The nanobody in this study covers a mostly helical face of the archaeal KEOPS complex Pcc1-like subunit, along with a neighbouring loop. This surface mixes aromatic and aliphatic side chains with charged ones. Nothing is tested at the bench: the structures and all effects on binding are a model's predictions.

Target sequence: MKPESQLTFSFETHTEAAALGSVLRPEIKSDSRVKTMLEIKDSQLLLTINATDRNAFRSTVNSYARWIRLYEDIGGIE

Starting nanobody: QVQLVETGGGLVQAGGSLRLSCAASGNTLSNYEVGWFRQAPGKQRELVAAIFLSGITFYADSVKGRFTISRDNTKGSVYLQMNSLKPEDTAVYYCAALEILGGIDFYAYWGRGTQVTVSS

The predicted pose of the binder on its target:
């Protein structure tokens, strides 16, 4: 069983969501333990993470969360 | 305290390549998540690329396919290979290293930056 989750990040504007999406494009590798898909819907960024196991899944979720928080901290969102 | 040093910046003609290096003074980046940001004059600092401990990477749309982030765990360094450079890539490039404190908690260290100038 491969774990899958969708993370939703809501912003006040489409522009804010799109800005984050434009700097967060995952590199796709054919033999990756983790596959990530990113979508922008209105003012939301949707990040879908599929992993081969729960440890890879959890680690990946936490990593994206840390980088999104850093992006926000340096003024990516006013 | 961790001090990050960026090297490899300079002046290059459009279409050229540069390789930036990030290293921790007296330490290793092997246990850090590392990313590169850039800041052009009058603009906000923007995220360019990052590499997780797992080796997973992500890139800004503006550099995907041209830039590659990688790490050398033996030297404890992180690199940004920049190919097919364009004048709009001109900026000060900063590395950031995330010390993971648990879960989503972290402390961020920043380098002083290295200038990249791409002439047409």

Numbering runs sequentially along each chain, not by an antibody scheme. Residues are the binder's unless identified as the target's.

## Positions 96 and 104

What does A96D/I104Y do in CDR3? The variant scores below the starting design, which stays. Y104 still touches target A65 but lacks isoleucine's packing on target N62 and backbone hydrogen bond to target R69. D96 places a charge near target W67 and L70, which may also be costly.

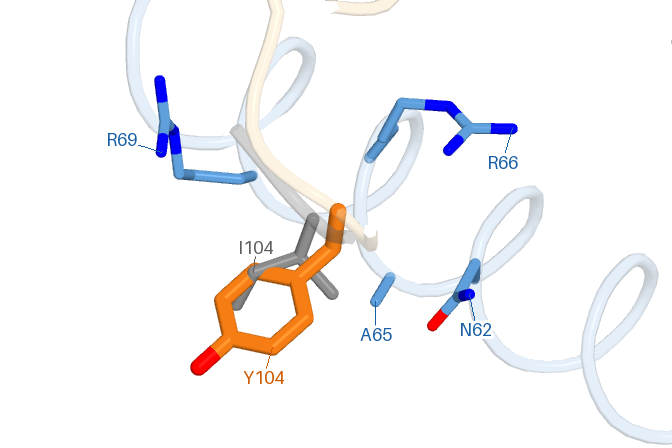
I104Y beside target N62, A65, R66 and R69, with the old side chain gray, the new one orange and target residues blue. Dashes in these pictures mark polar contacts in a single prediction; the description keeps to bonds found in a majority of the models.

## Position 34

How does V34N fare in CDR1? The modelled interaction gets weaker. Both side chains only graze target W67, yet Y59 and K64 lose hydrogen bonds to the target's backbone, suggesting an indirect effect.

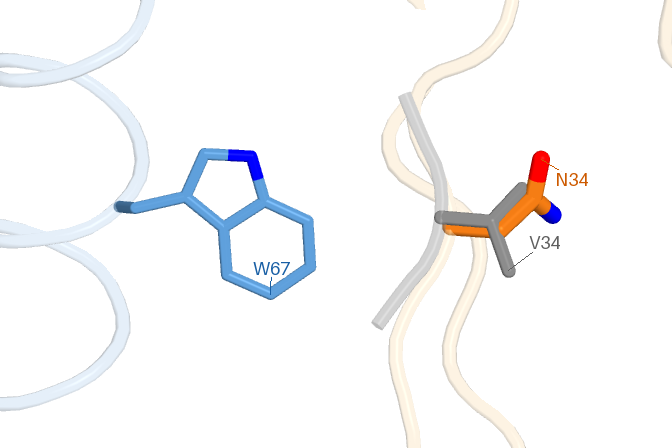
V34N near target W67.

## Positions 34 and 59

What happens with V34L/Y59R? Predicted affinity increases, making this the best design so far. In CDR2, R59 keeps tyrosine's backbone hydrogen bond to target R25 and packing on target E27, and adds a salt bridge to that glutamate. L34 remains marginal to the interface. The charge pair is a plausible cause, though both replacements arrive together.

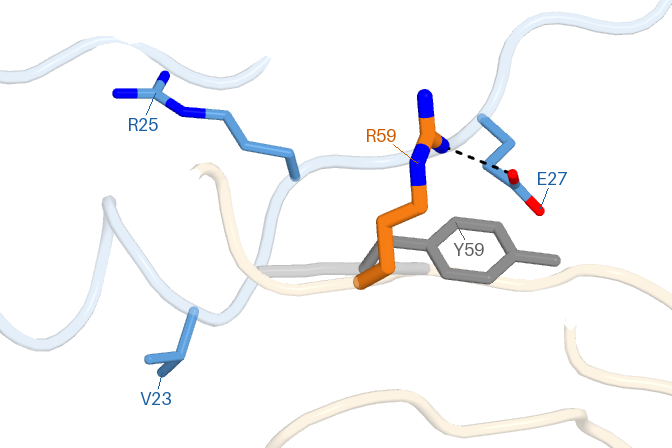
Y59R with target V23, R25 and E27.

## Positions 52 and 105

What follows from F52T/D105L? Predicted affinity decreases sharply, and the model cannot place the binder reliably. The variant gives up a CDR2 ring lying against target S63, Y64 and W67, and a CDR3 salt bridge to target R69. Either loss could be responsible.

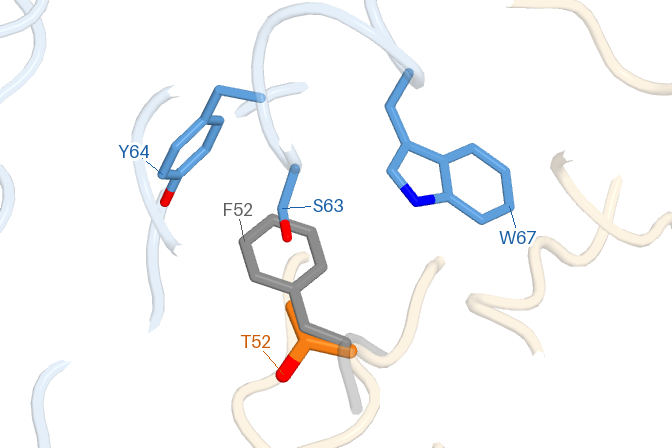
F52T, laid onto the earlier design's pose, with target S63, Y64 and W67.

## Position 59

How does R59Q compare? The modelled interaction gets weaker. Neutral glutamine preserves the backbone bond to target R25 but neither packs nor forms a salt bridge with target E27, suggesting that arginine's reach and charge matter.

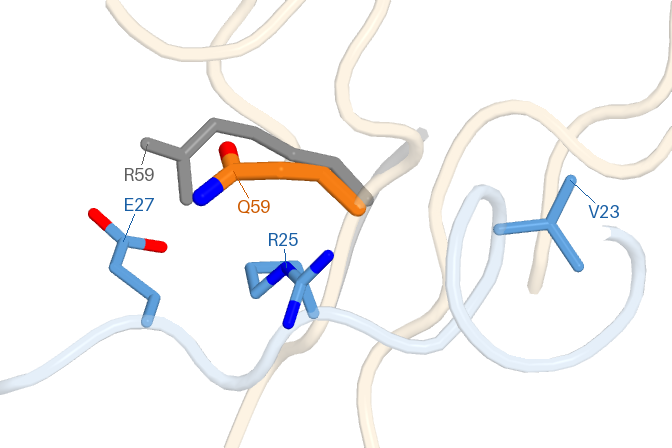
R59Q with target V23, R25 and E27.

## Positions 55 and 58

What does G55Y/F58M do in CDR2? It is predicted to destabilize the complex greatly. Y55 reaches target R33 and V34, where glycine had no lasting contact. M58 keeps phenylalanine's contacts with target L24 and W67 but trades target V23 for Y64. R59 also loses its backbone bond to target R25, so the loop may sit differently.

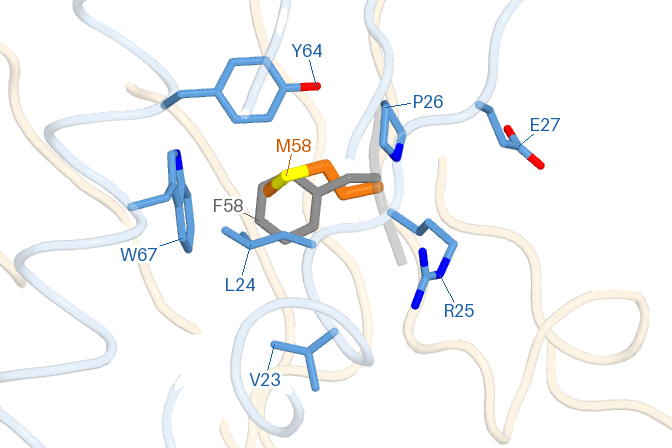
F58M among target V23, L24, Y64 and W67.

## Position 56

What comes of I56E in CDR2? It is predicted to stabilize the complex and joins V34L/Y59R in the best design so far. Isoleucine's packing on target V34 gives way to a hydrogen bond with target S32. This rim of the site seems to suit a polar partner.

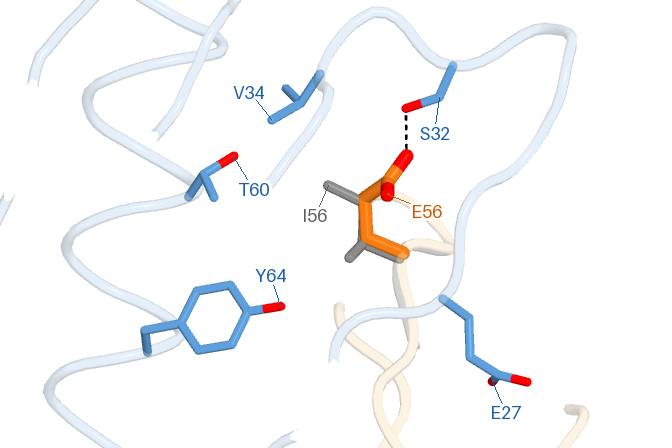
I56E near target E27, S32 and V34.

## Position 52

What is the effect of F52V? Predicted affinity decreases. Valine touches target S63 but falls short of target Y64 and W67, probably leaving space that the ring filled. E56 also loses its hydrogen bond to target S32.

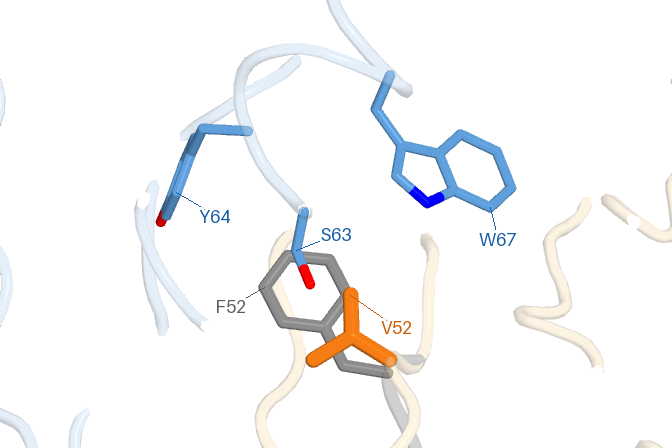
F52V with target S63, Y64 and W67.

## Positions 52 and 57

Where does F52Y/T57L land? It scores far below the best design so far. Y52 retains the ring's contacts. Next along CDR2, L57 keeps the backbone bond to target E27 and touches target K29, but has no hydroxyl for threonine's second bond to target E27. F58 also slips off target V23 and W67. Neither replacement can be blamed alone.

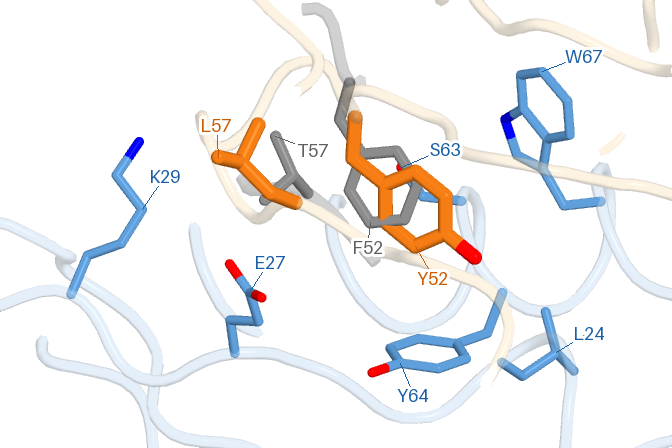
F52Y/T57L with target E27, K29, Y64 and W67.

## Positions 58 and 98

What about F58G/L98N? The modelled interaction gets much weaker, with no dependable binding arrangement. Glycine removes the ring from target V23, L24 and W67, while polar asparagine replaces a CDR3 leucine resting on target R66, W67 and L70. Together they probably strip too much nonpolar cover from target W67.

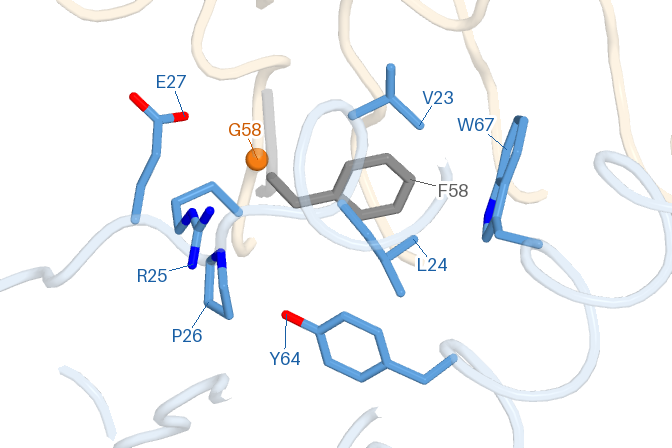
F58G, laid onto the earlier design's pose, with target V23, L24 and W67.

## Position 59 again

What happens when R59Y restores the starting residue? Predicted affinity decreases. Tyrosine keeps the backbone bond to target R25 and the packing on target E27, but the salt bridge disappears. With L34 and E56 unchanged, this isolates arginine's advantage and points to its charge.

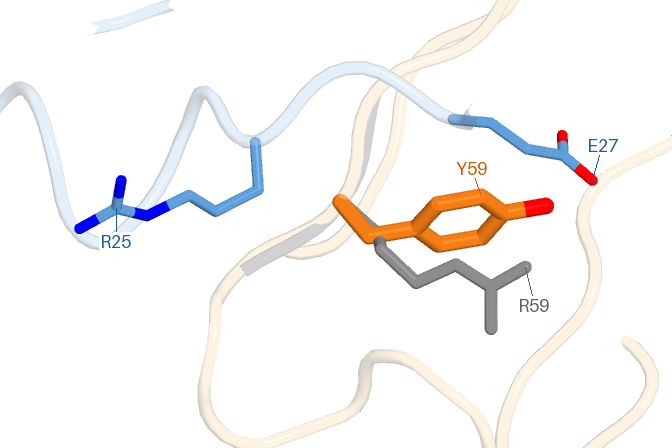
R59Y with target R25 and E27.

## Positions 58 and 103

How does F58L/G103K perform? It is predicted to destabilize the complex. L58 leaves target V23 and W67, settling against target L24, R25, P26 and Y64. In CDR3, K103 keeps glycine's backbone hydrogen bond to target R66, although it brings a positive charge near that arginine. Both changes could contribute.

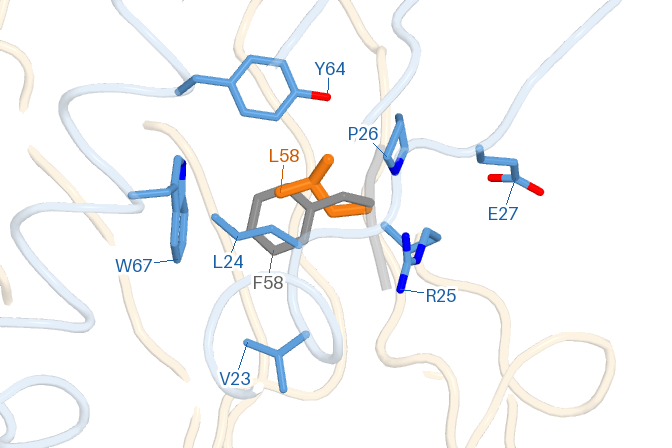
F58L with target V23, L24, R25, P26, Y64 and W67.

## Positions 34 and 58

What does L34H/F58L yield? The variant scores below the best design so far. H34, like leucine, hardly meets target W67, while L58 again abandons target V23 and W67. The repeated pattern casts suspicion on F58L, though it is never tried alone.

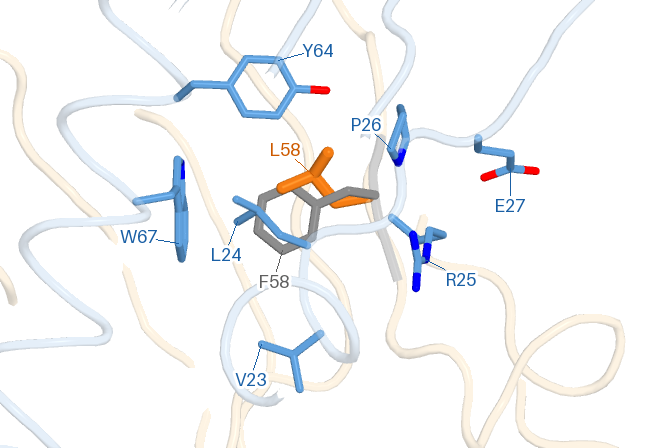
F58L among target V23, L24, Y64 and W67.

## Positions 34 and 103

What difference does L34I/G103P make? Predicted affinity is about the same, and neither replacement is kept. I34 stays peripheral, and proline preserves the backbone bond to target R66. R59 loses its salt bridge to target E27, so the contacts do not fully explain the tie.

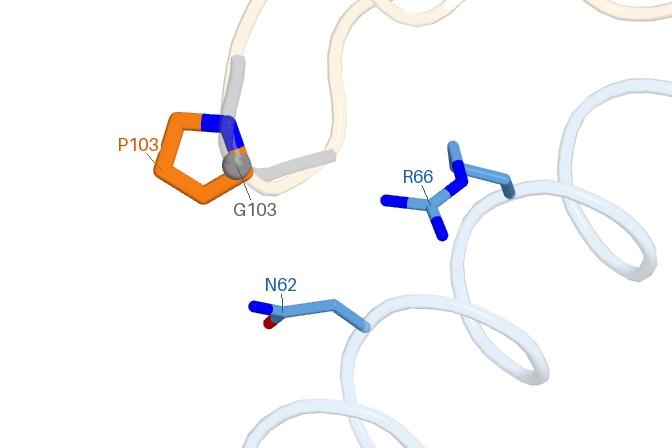
G103P beside target N62 and R66.

## Position 58

What does the extra hydroxyl of F58Y do? The modelled interaction gets much weaker. Y58 hydrogen-bonds to target Y64 but leaves target V23 and W67. T57 loses both bonds to target E27, and G55 loses a backbone bond to target K29. Accommodating the hydroxyl apparently displaces the ring and disturbs CDR2.

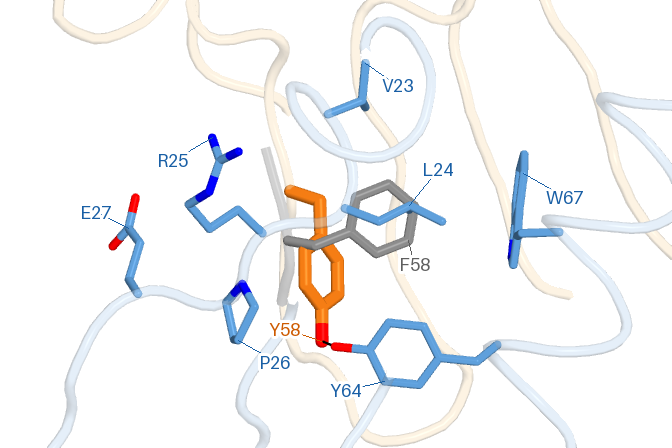
F58Y with target V23, L24, E27, Y64 and W67.

## Position 106

How does F106L turn out in CDR3? Predicted affinity decreases. Phenylalanine spans target R66, R69 and L70, whereas leucine reaches only the first. A broad ring seems better able to cover this stretch of helix.

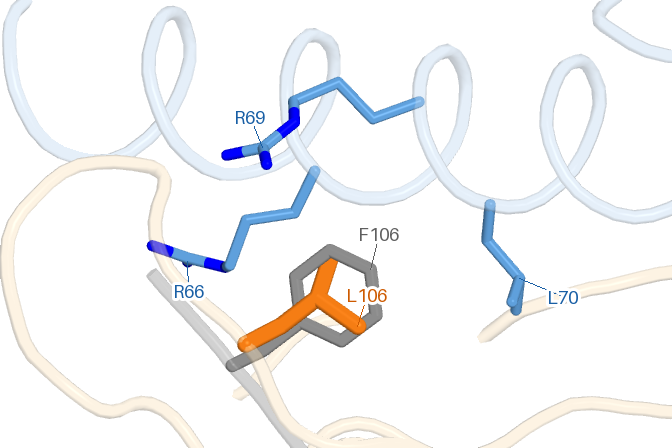
F106L with target R66, R69 and L70.

## Position 103

What results from G103Q? It scores about level with the best design so far and is not retained. The hydrogen bond to target R66 survives, and because it uses the binder's backbone, the side chain probably matters little.

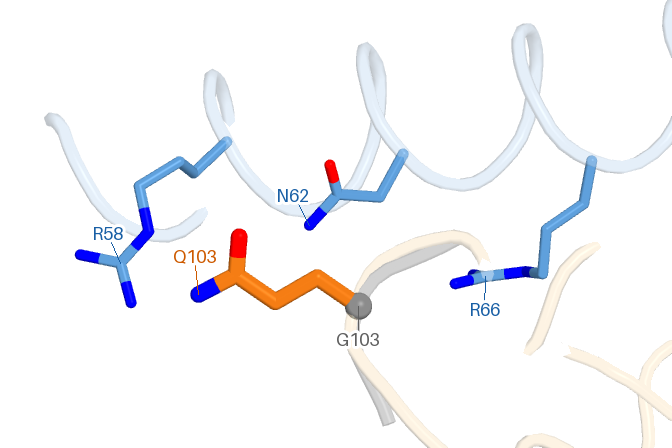
G103Q near target R58, N62 and R66.

## Position 33

How does E33D fare in CDR1? The modelled interaction is essentially unchanged, so E33 stays. The shorter acid loses a hydrogen bond to target W67 but still packs there, bonds to target S63 and forms the salt bridge with target R66. Those contacts appear sufficient.

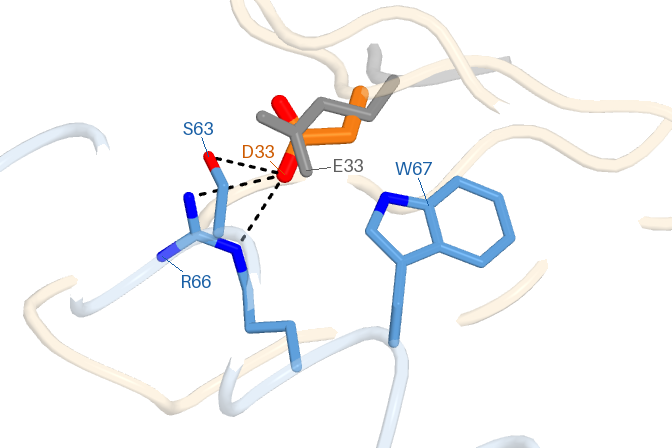
E33D with target S63, R66 and W67.

## The resulting design

The best design overall carries V34L/I56E/Y59R. It scores far above the starting nanobody, and its interface is predicted with confidence.

Final sequence: QVQLVETGGGLVQAGGSLRLSCAASGNTLSNYELGWFRQAPGKQRELVAAIFLSGETFRADSVKGRFTISRDNTKGSVYLQMNSLKPEDTAVYYCAALEILGGIDFYAYWGRGTQVTVSS

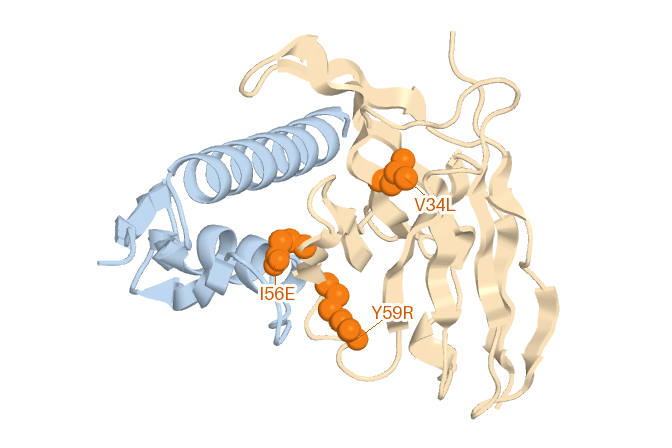
The final complex, with the target pale blue, the binder pale orange and side chains that differ from the start as orange spheres.

## What this target wants

The predictions favor a nonpolar cover over target W67 and its neighbours, with phenylalanines at binder positions 52, 58 and 106, supported by L98. Framework residues F37, L47 and W110, never varied here, extend that cover across target V23, L70 and I74.

Around this core, they favor matched polar partners: arginine at 59 for target E27, glutamate at 56 for target S32, and either acid at 33 for target R66. T57 bonds to target E27 and D105 pairs with target R69, although each is replaced only alongside another residue. Position 103 tolerates glutamine or proline, and 34 appears to suit an aliphatic side chain.

The predictions argue against shrinking the rings at 52, 58 or 106, removing the charge at 59, or placing asparagine at 34. Above all, they disfavor a hydroxyl on the ring at 58, where one new hydrogen bond comes at the cost of several established contacts.